A binder for this site on the H15 domain-containing protein of Popillia japonica faced a problem of mixed chemistry. The largely helical surface placed nonpolar side chains among both basic and acidic ones, so a partner had to cover the former without burying the latter unpaired.

Target sequence: MAPPNKQSLRTAKLALAAITELRDDGQPATTDTISRHIQEEFDVSDKEVAKYLSKALEKGVAFGAIKQMNGRYYLGSVVDGIREHRRRRHSKKGRRRRRRRRSRH

Starting binder sequence (65 residues): SLEEELRARGRRLRQAIAEAPDPLEPEEGESEEAWREKPAQMAYLQREYERWSREKRALRRALRA

Predicted starting complex, target first:
């Protein structure tokens, strides 16, 4: 089992950049076009992309940074996705901060 | 030339994105300030990359005409 996942997170950042450029070039962002773009423009081996890209896209979709529809990928709210992921990790460590307004009002 | 400047900026931006601090994992010794600023730093890099991508497309369209 690999340690978390620095290569997968690096690949997620590259995938976001690829989705951006593919959209602006008028090309659909599929797993194949994203993979090819990363290999060509970031000089990343096909083995590294094959190992990590699918998980990177899955995580991006799960946290809302990437949207997926009909085999294509689109940009979501990158900042909100990062912040949501951080919230999930920190909520396990401490008590959830109760929203004082909801409980008392 | 403009084409050369765009390519150089694209390479710099791609490198910066690849090397940016991981916004999803805290690093040892990282200050709270650095941790809090990671999402904004990533948003900045994403906006600069989008700007570059549009300028590149605009140049390609101009050269085709």

All structures and binding outcomes described here were predicted computationally, not measured. Each variant carried one substitution and was compared with the parent sequence, the best design up to that point. The starting design had no reliably placed binding mode.

K38L, in the binder's second helix, reduced predicted binding. It exchanged a positive charge for a nonpolar side chain, but neither complex was placed reliably enough for contacts to explain the result.

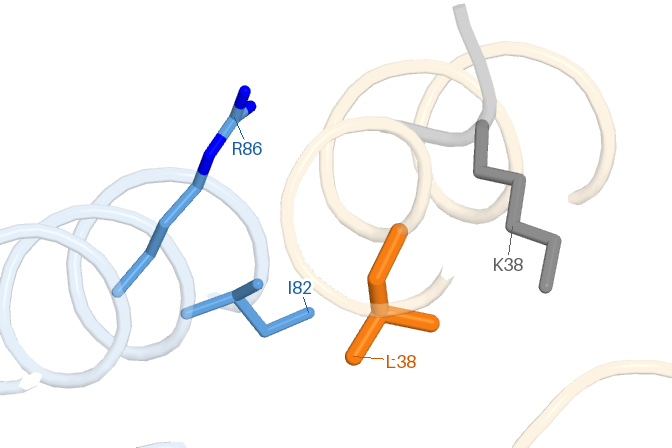
K38L is shown with target I82 and R86, with the old side chain in gray, the new one in orange and target residues in blue. These views use one predicted model apiece and draw its polar contacts as dashes; a bond that most other predictions lack is treated as absent in the text.

With W52R, in the same helix, predicted affinity fell. A large aromatic ring gave way to a flexible cation, and the binder's position remained uncertain.

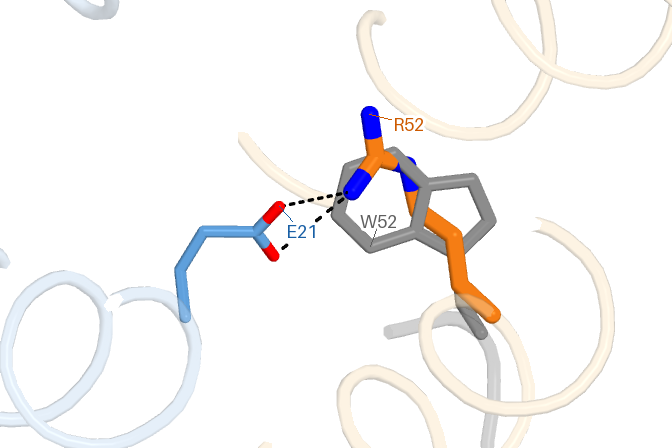
W52R is shown with target E21.

The R14T variant, altered in the first helix, was a poorer predicted binder. Threonine is shorter than arginine, uncharged and less suited to helices, though no dependable contacts were available to distinguish these effects.

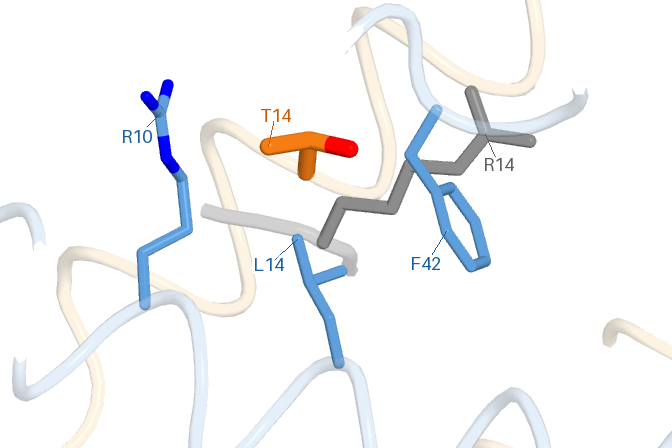
R14T is shown with target R10, L14 and F42, with the old binder superimposed on the new pose.

Predicted binding was reduced by Y49R in the second helix. Trading this aromatic residue for a charge left the docking unresolved.

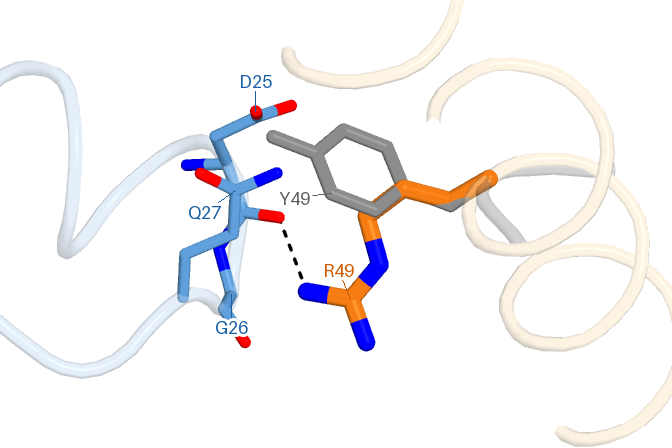
Y49R is shown with target D25, G26 and Q27, with the old binder superimposed on the new pose.

P21K, in the loop between the binder's helices, lowered predicted affinity. Lysine relaxed proline's backbone constraint and added a charge, but no defined interface emerged.

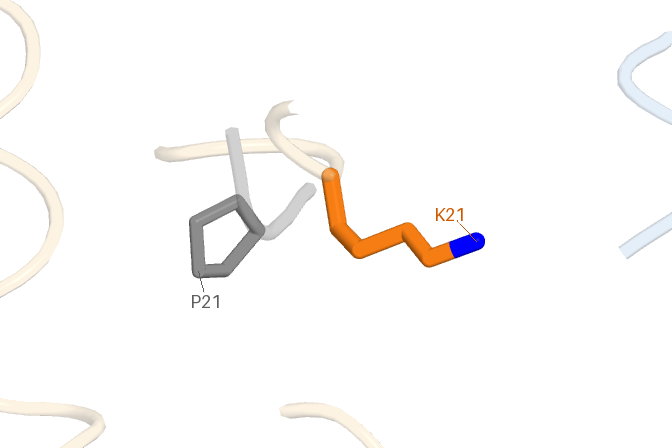
P21K is shown with the old binder superimposed on the new pose and no target residue close enough to draw.

R14M gave a poorer predicted binder. Methionine kept much of arginine's length and suits helices, so the loss of charge, shared with R14T, was a plausible cause. Without a settled complex this remained tentative, and the starting design was still the parent sequence.

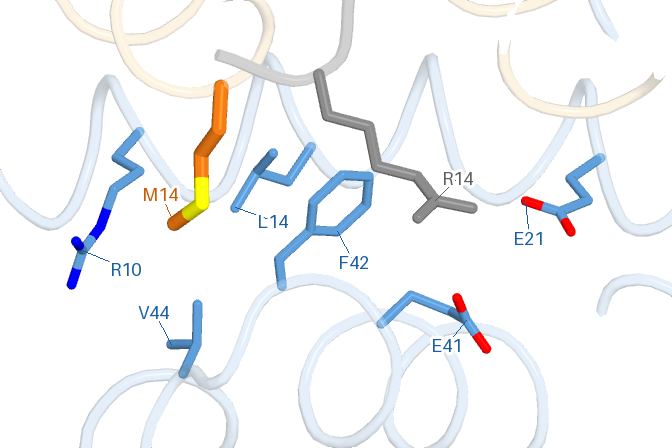
R14M is shown with target R10, L14, E21, E41, F42 and V44.

With the loop substitution P23F, predicted affinity rose sharply. The binder now took up a defined position, with its new phenylalanine against target K13, L16 and F63. The ring probably provided an anchor that proline could not, covering leucine, phenylalanine and the hydrocarbon portion of lysine. This variant became the parent sequence.

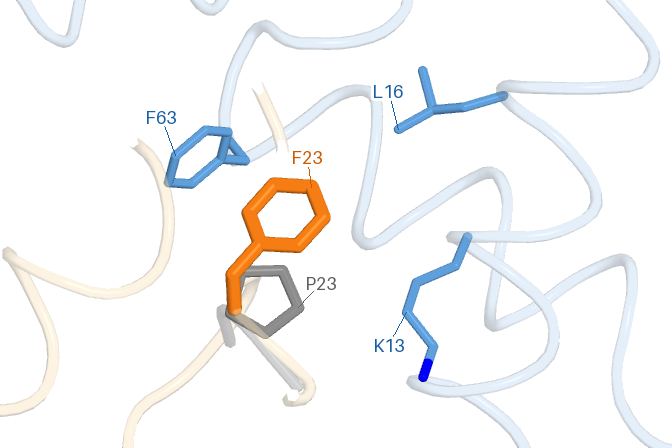
P23F is shown with target K13, L16 and F63, with the old binder superimposed on the new pose.

K56R, in the second helix, greatly reduced predicted binding. The lysine had formed a salt bridge with target E21, whereas the arginine variant could no longer be placed reliably. Because the charge was conserved, the bulk or geometry of the guanidinium group may have been responsible, although the contacts could not establish this.

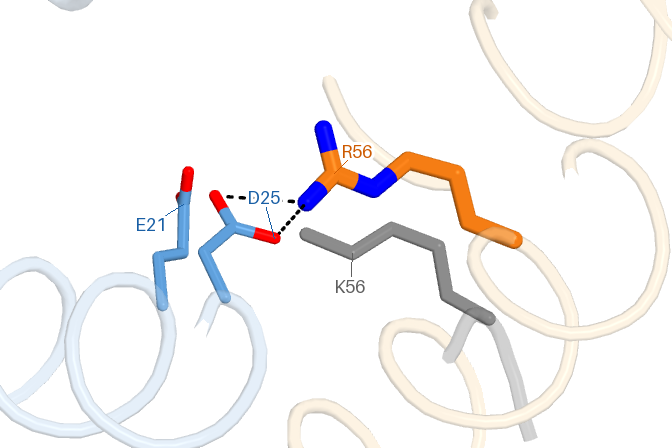
K56R is shown with target E21 and D25.

The P39I variant was a much better predicted binder. In the second helix, proline had rested against target F63 and I82; isoleucine kept both and also reached V78. Elsewhere, binder D22 met target R10, binder Q46 met target L16, and binder E50 formed a salt bridge with target R23, while binder F23 lost target L16. The branched side chain probably filled the nonpolar patch more completely, and removing proline may also have let the helix settle differently. The design carrying P23F and P39I became the parent sequence.

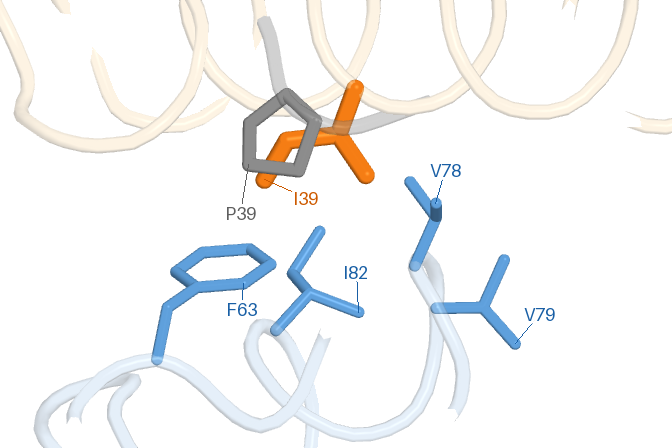
P39I is shown with target F63, V78, V79 and I82.

A43E, one helical turn further along, left predicted binding essentially unchanged. Alanine had touched target V78, and glutamate lay against V79 instead. Binder F23 regained target L16, but the contacts of binder I39 with target V78 and binder Q46 with target L16 disappeared, as did the salt bridge from binder E50 to target R23. The position apparently lay near enough to the edge of the patch to tolerate a charge. The substitution was not retained.

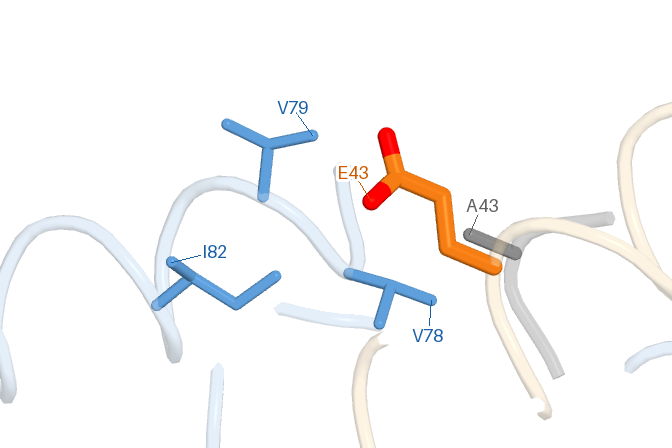
A43E is shown with target V78, V79 and I82.

Predicted affinity fell steeply with L24Y in the loop. Leucine had nestled among target L9, K59, G60 and F63. Tyrosine lost K59, added A12 and A65, and hydrogen-bonded to the A12 backbone. However, binder E25 lost its hydrogen bond to target N5, and binder M42 separated from target K13. The larger ring may have displaced neighboring parts of the binder, at a cost its new contacts did not repay.

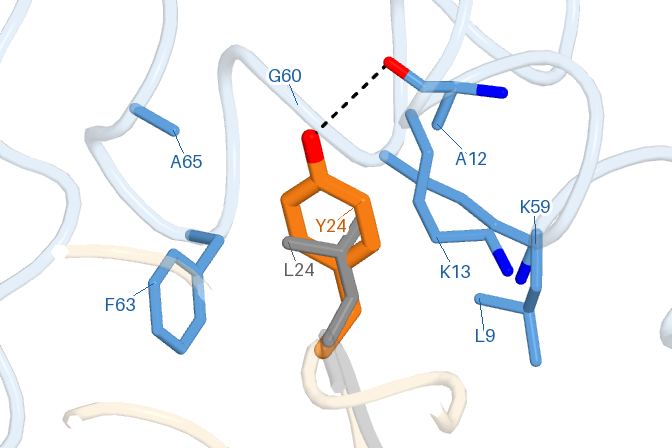
L24Y is shown with target L9, A12, K13, K59, G60, F63 and A65.

F23M reduced predicted binding. In the parent sequence, this loop phenylalanine contacted target K13, F63 and V78, of which methionine kept only F63. Binder I17 gained a backbone hydrogen bond to target K13, but binder L24, Q46 and E50 lost their respective contacts with target G60, L16 and R23. Together with the earlier proline result, this suggested that a broad, rigid ring spanned the surface better than a smaller or more flexible nonpolar group.

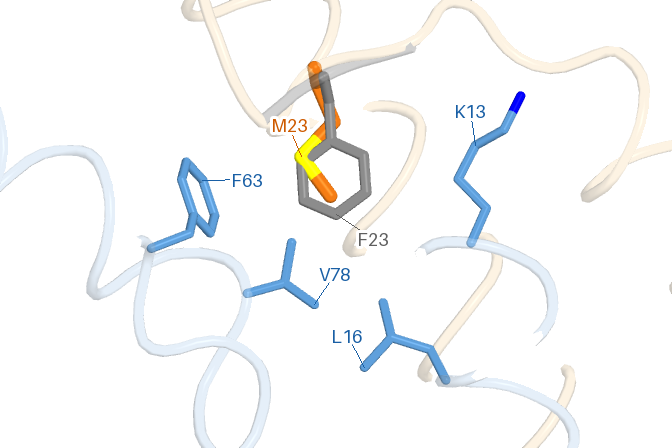
F23M is shown with target K13, L16, F63 and V78.

For E32D, early in the second helix, predicted affinity stayed about level. Glutamate had formed a salt bridge with target R89, while the shorter aspartate made no persistent contact. Target L16 also switched partners from binder Q46 to F23. The bridge, made to a target loop and probably exposed to water, appeared to contribute little. The parent sequence was kept.

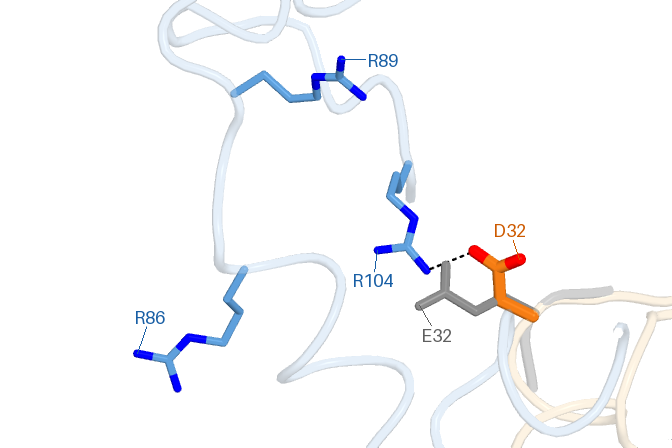
E32D is shown with target R86, R89 and R104.

Predicted binding was effectively unchanged by E19N, at the end of the first helix. Both side chains only grazed target K13, which probably explained why removing the charge mattered little. Target L16 again passed from binder Q46 to F23, and the substitution was not carried forward.

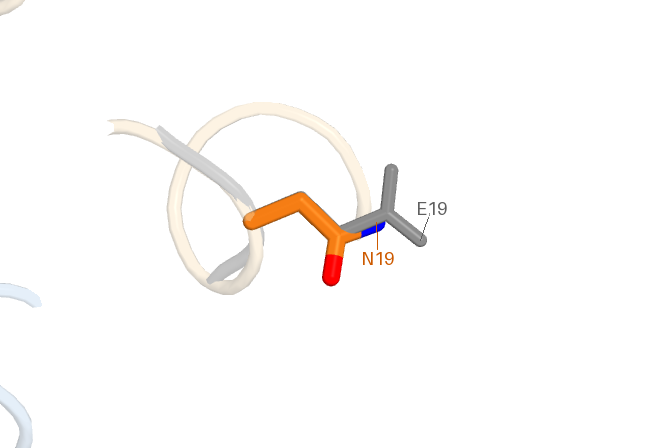
E19N is shown with no target residue close enough to draw.

The L24A variant was a poorer predicted binder. Alanine retained target L9 but lost K59, G60 and F63. Binder F23 shifted from target V78 toward A12 and A65, and binder I17 gained a backbone hydrogen bond to target K13. Meanwhile, binder D22 and E25 lost their respective interactions with target R10 and N5. Alanine seemed to underfill a space that tyrosine had crowded, with leucine fitting between the extremes.

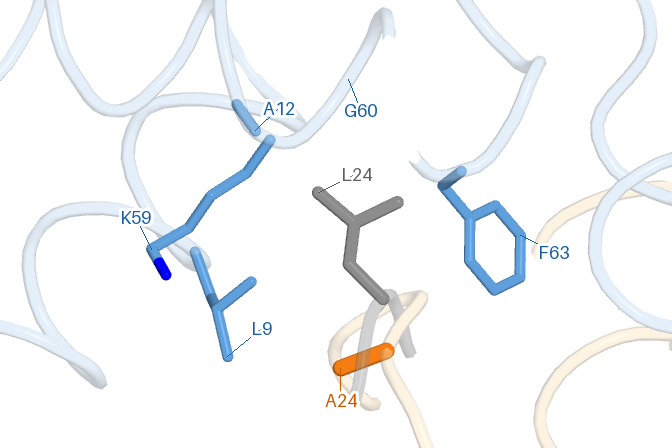
L24A is shown with target L9, A12, K59, G60 and F63.

R14E caused a large fall in predicted affinity. In the first helix, arginine had formed salt bridges with target E21 and E41 and lain against E41 and F42. With glutamate, the complex lost its defined arrangement, plausibly because repulsion replaced attraction. The earlier threonine and methionine results were also consistent with a need for positive charge here.

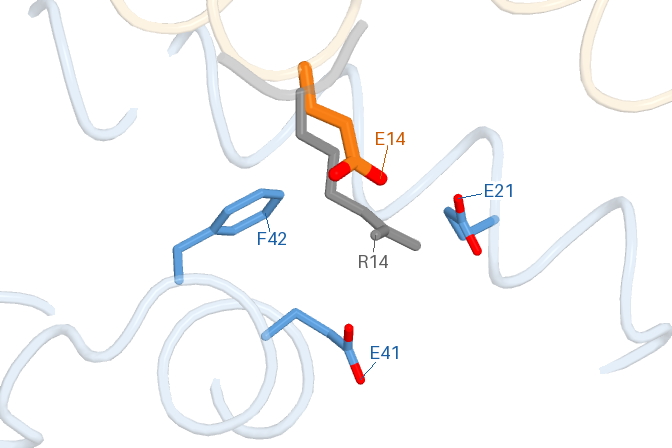
R14E is shown with target E21, E41 and F42.

The best design overall carried P23F and P39I. It was a far better predicted binder than the starting design, and its interface was modelled with confidence.

Final binder sequence: SLEEELRARGRRLRQAIAEAPDFLEPEEGESEEAWREKIAQMAYLQREYERWSREKRALRRALRA

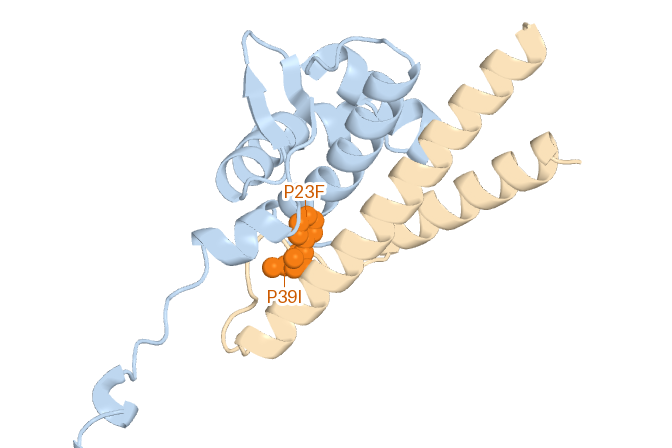
The final complex is shown with the target in pale blue, the binder in pale orange and the side chains that differ from the start as orange spheres.

For this target, the predictions favored well-fitted nonpolar side chains around target F63. On the binder, these were an aromatic ring at position 23 spanning target K13, F63 and V78, a leucine at 24 beside target L9, K59 and G60, and a branched aliphatic residue at 39 reaching target V78 and I82. They also favored positive charges facing the target's acidic residues: arginine at 14 for E21 and E41, and specifically lysine at 56 for E21 and D25. Binder Y49 and W52 both lay against target E21 in the final model, although they had been tested only before a binding mode emerged.

The predictions argued against proline at binder positions 23 and 39, methionine at 23, enlarging or shrinking L24, neutralizing or reversing R14, and treating arginine as equivalent to lysine at 56. Positions 19, 32 and 43 tolerated the substitutions tried, with no predicted benefit.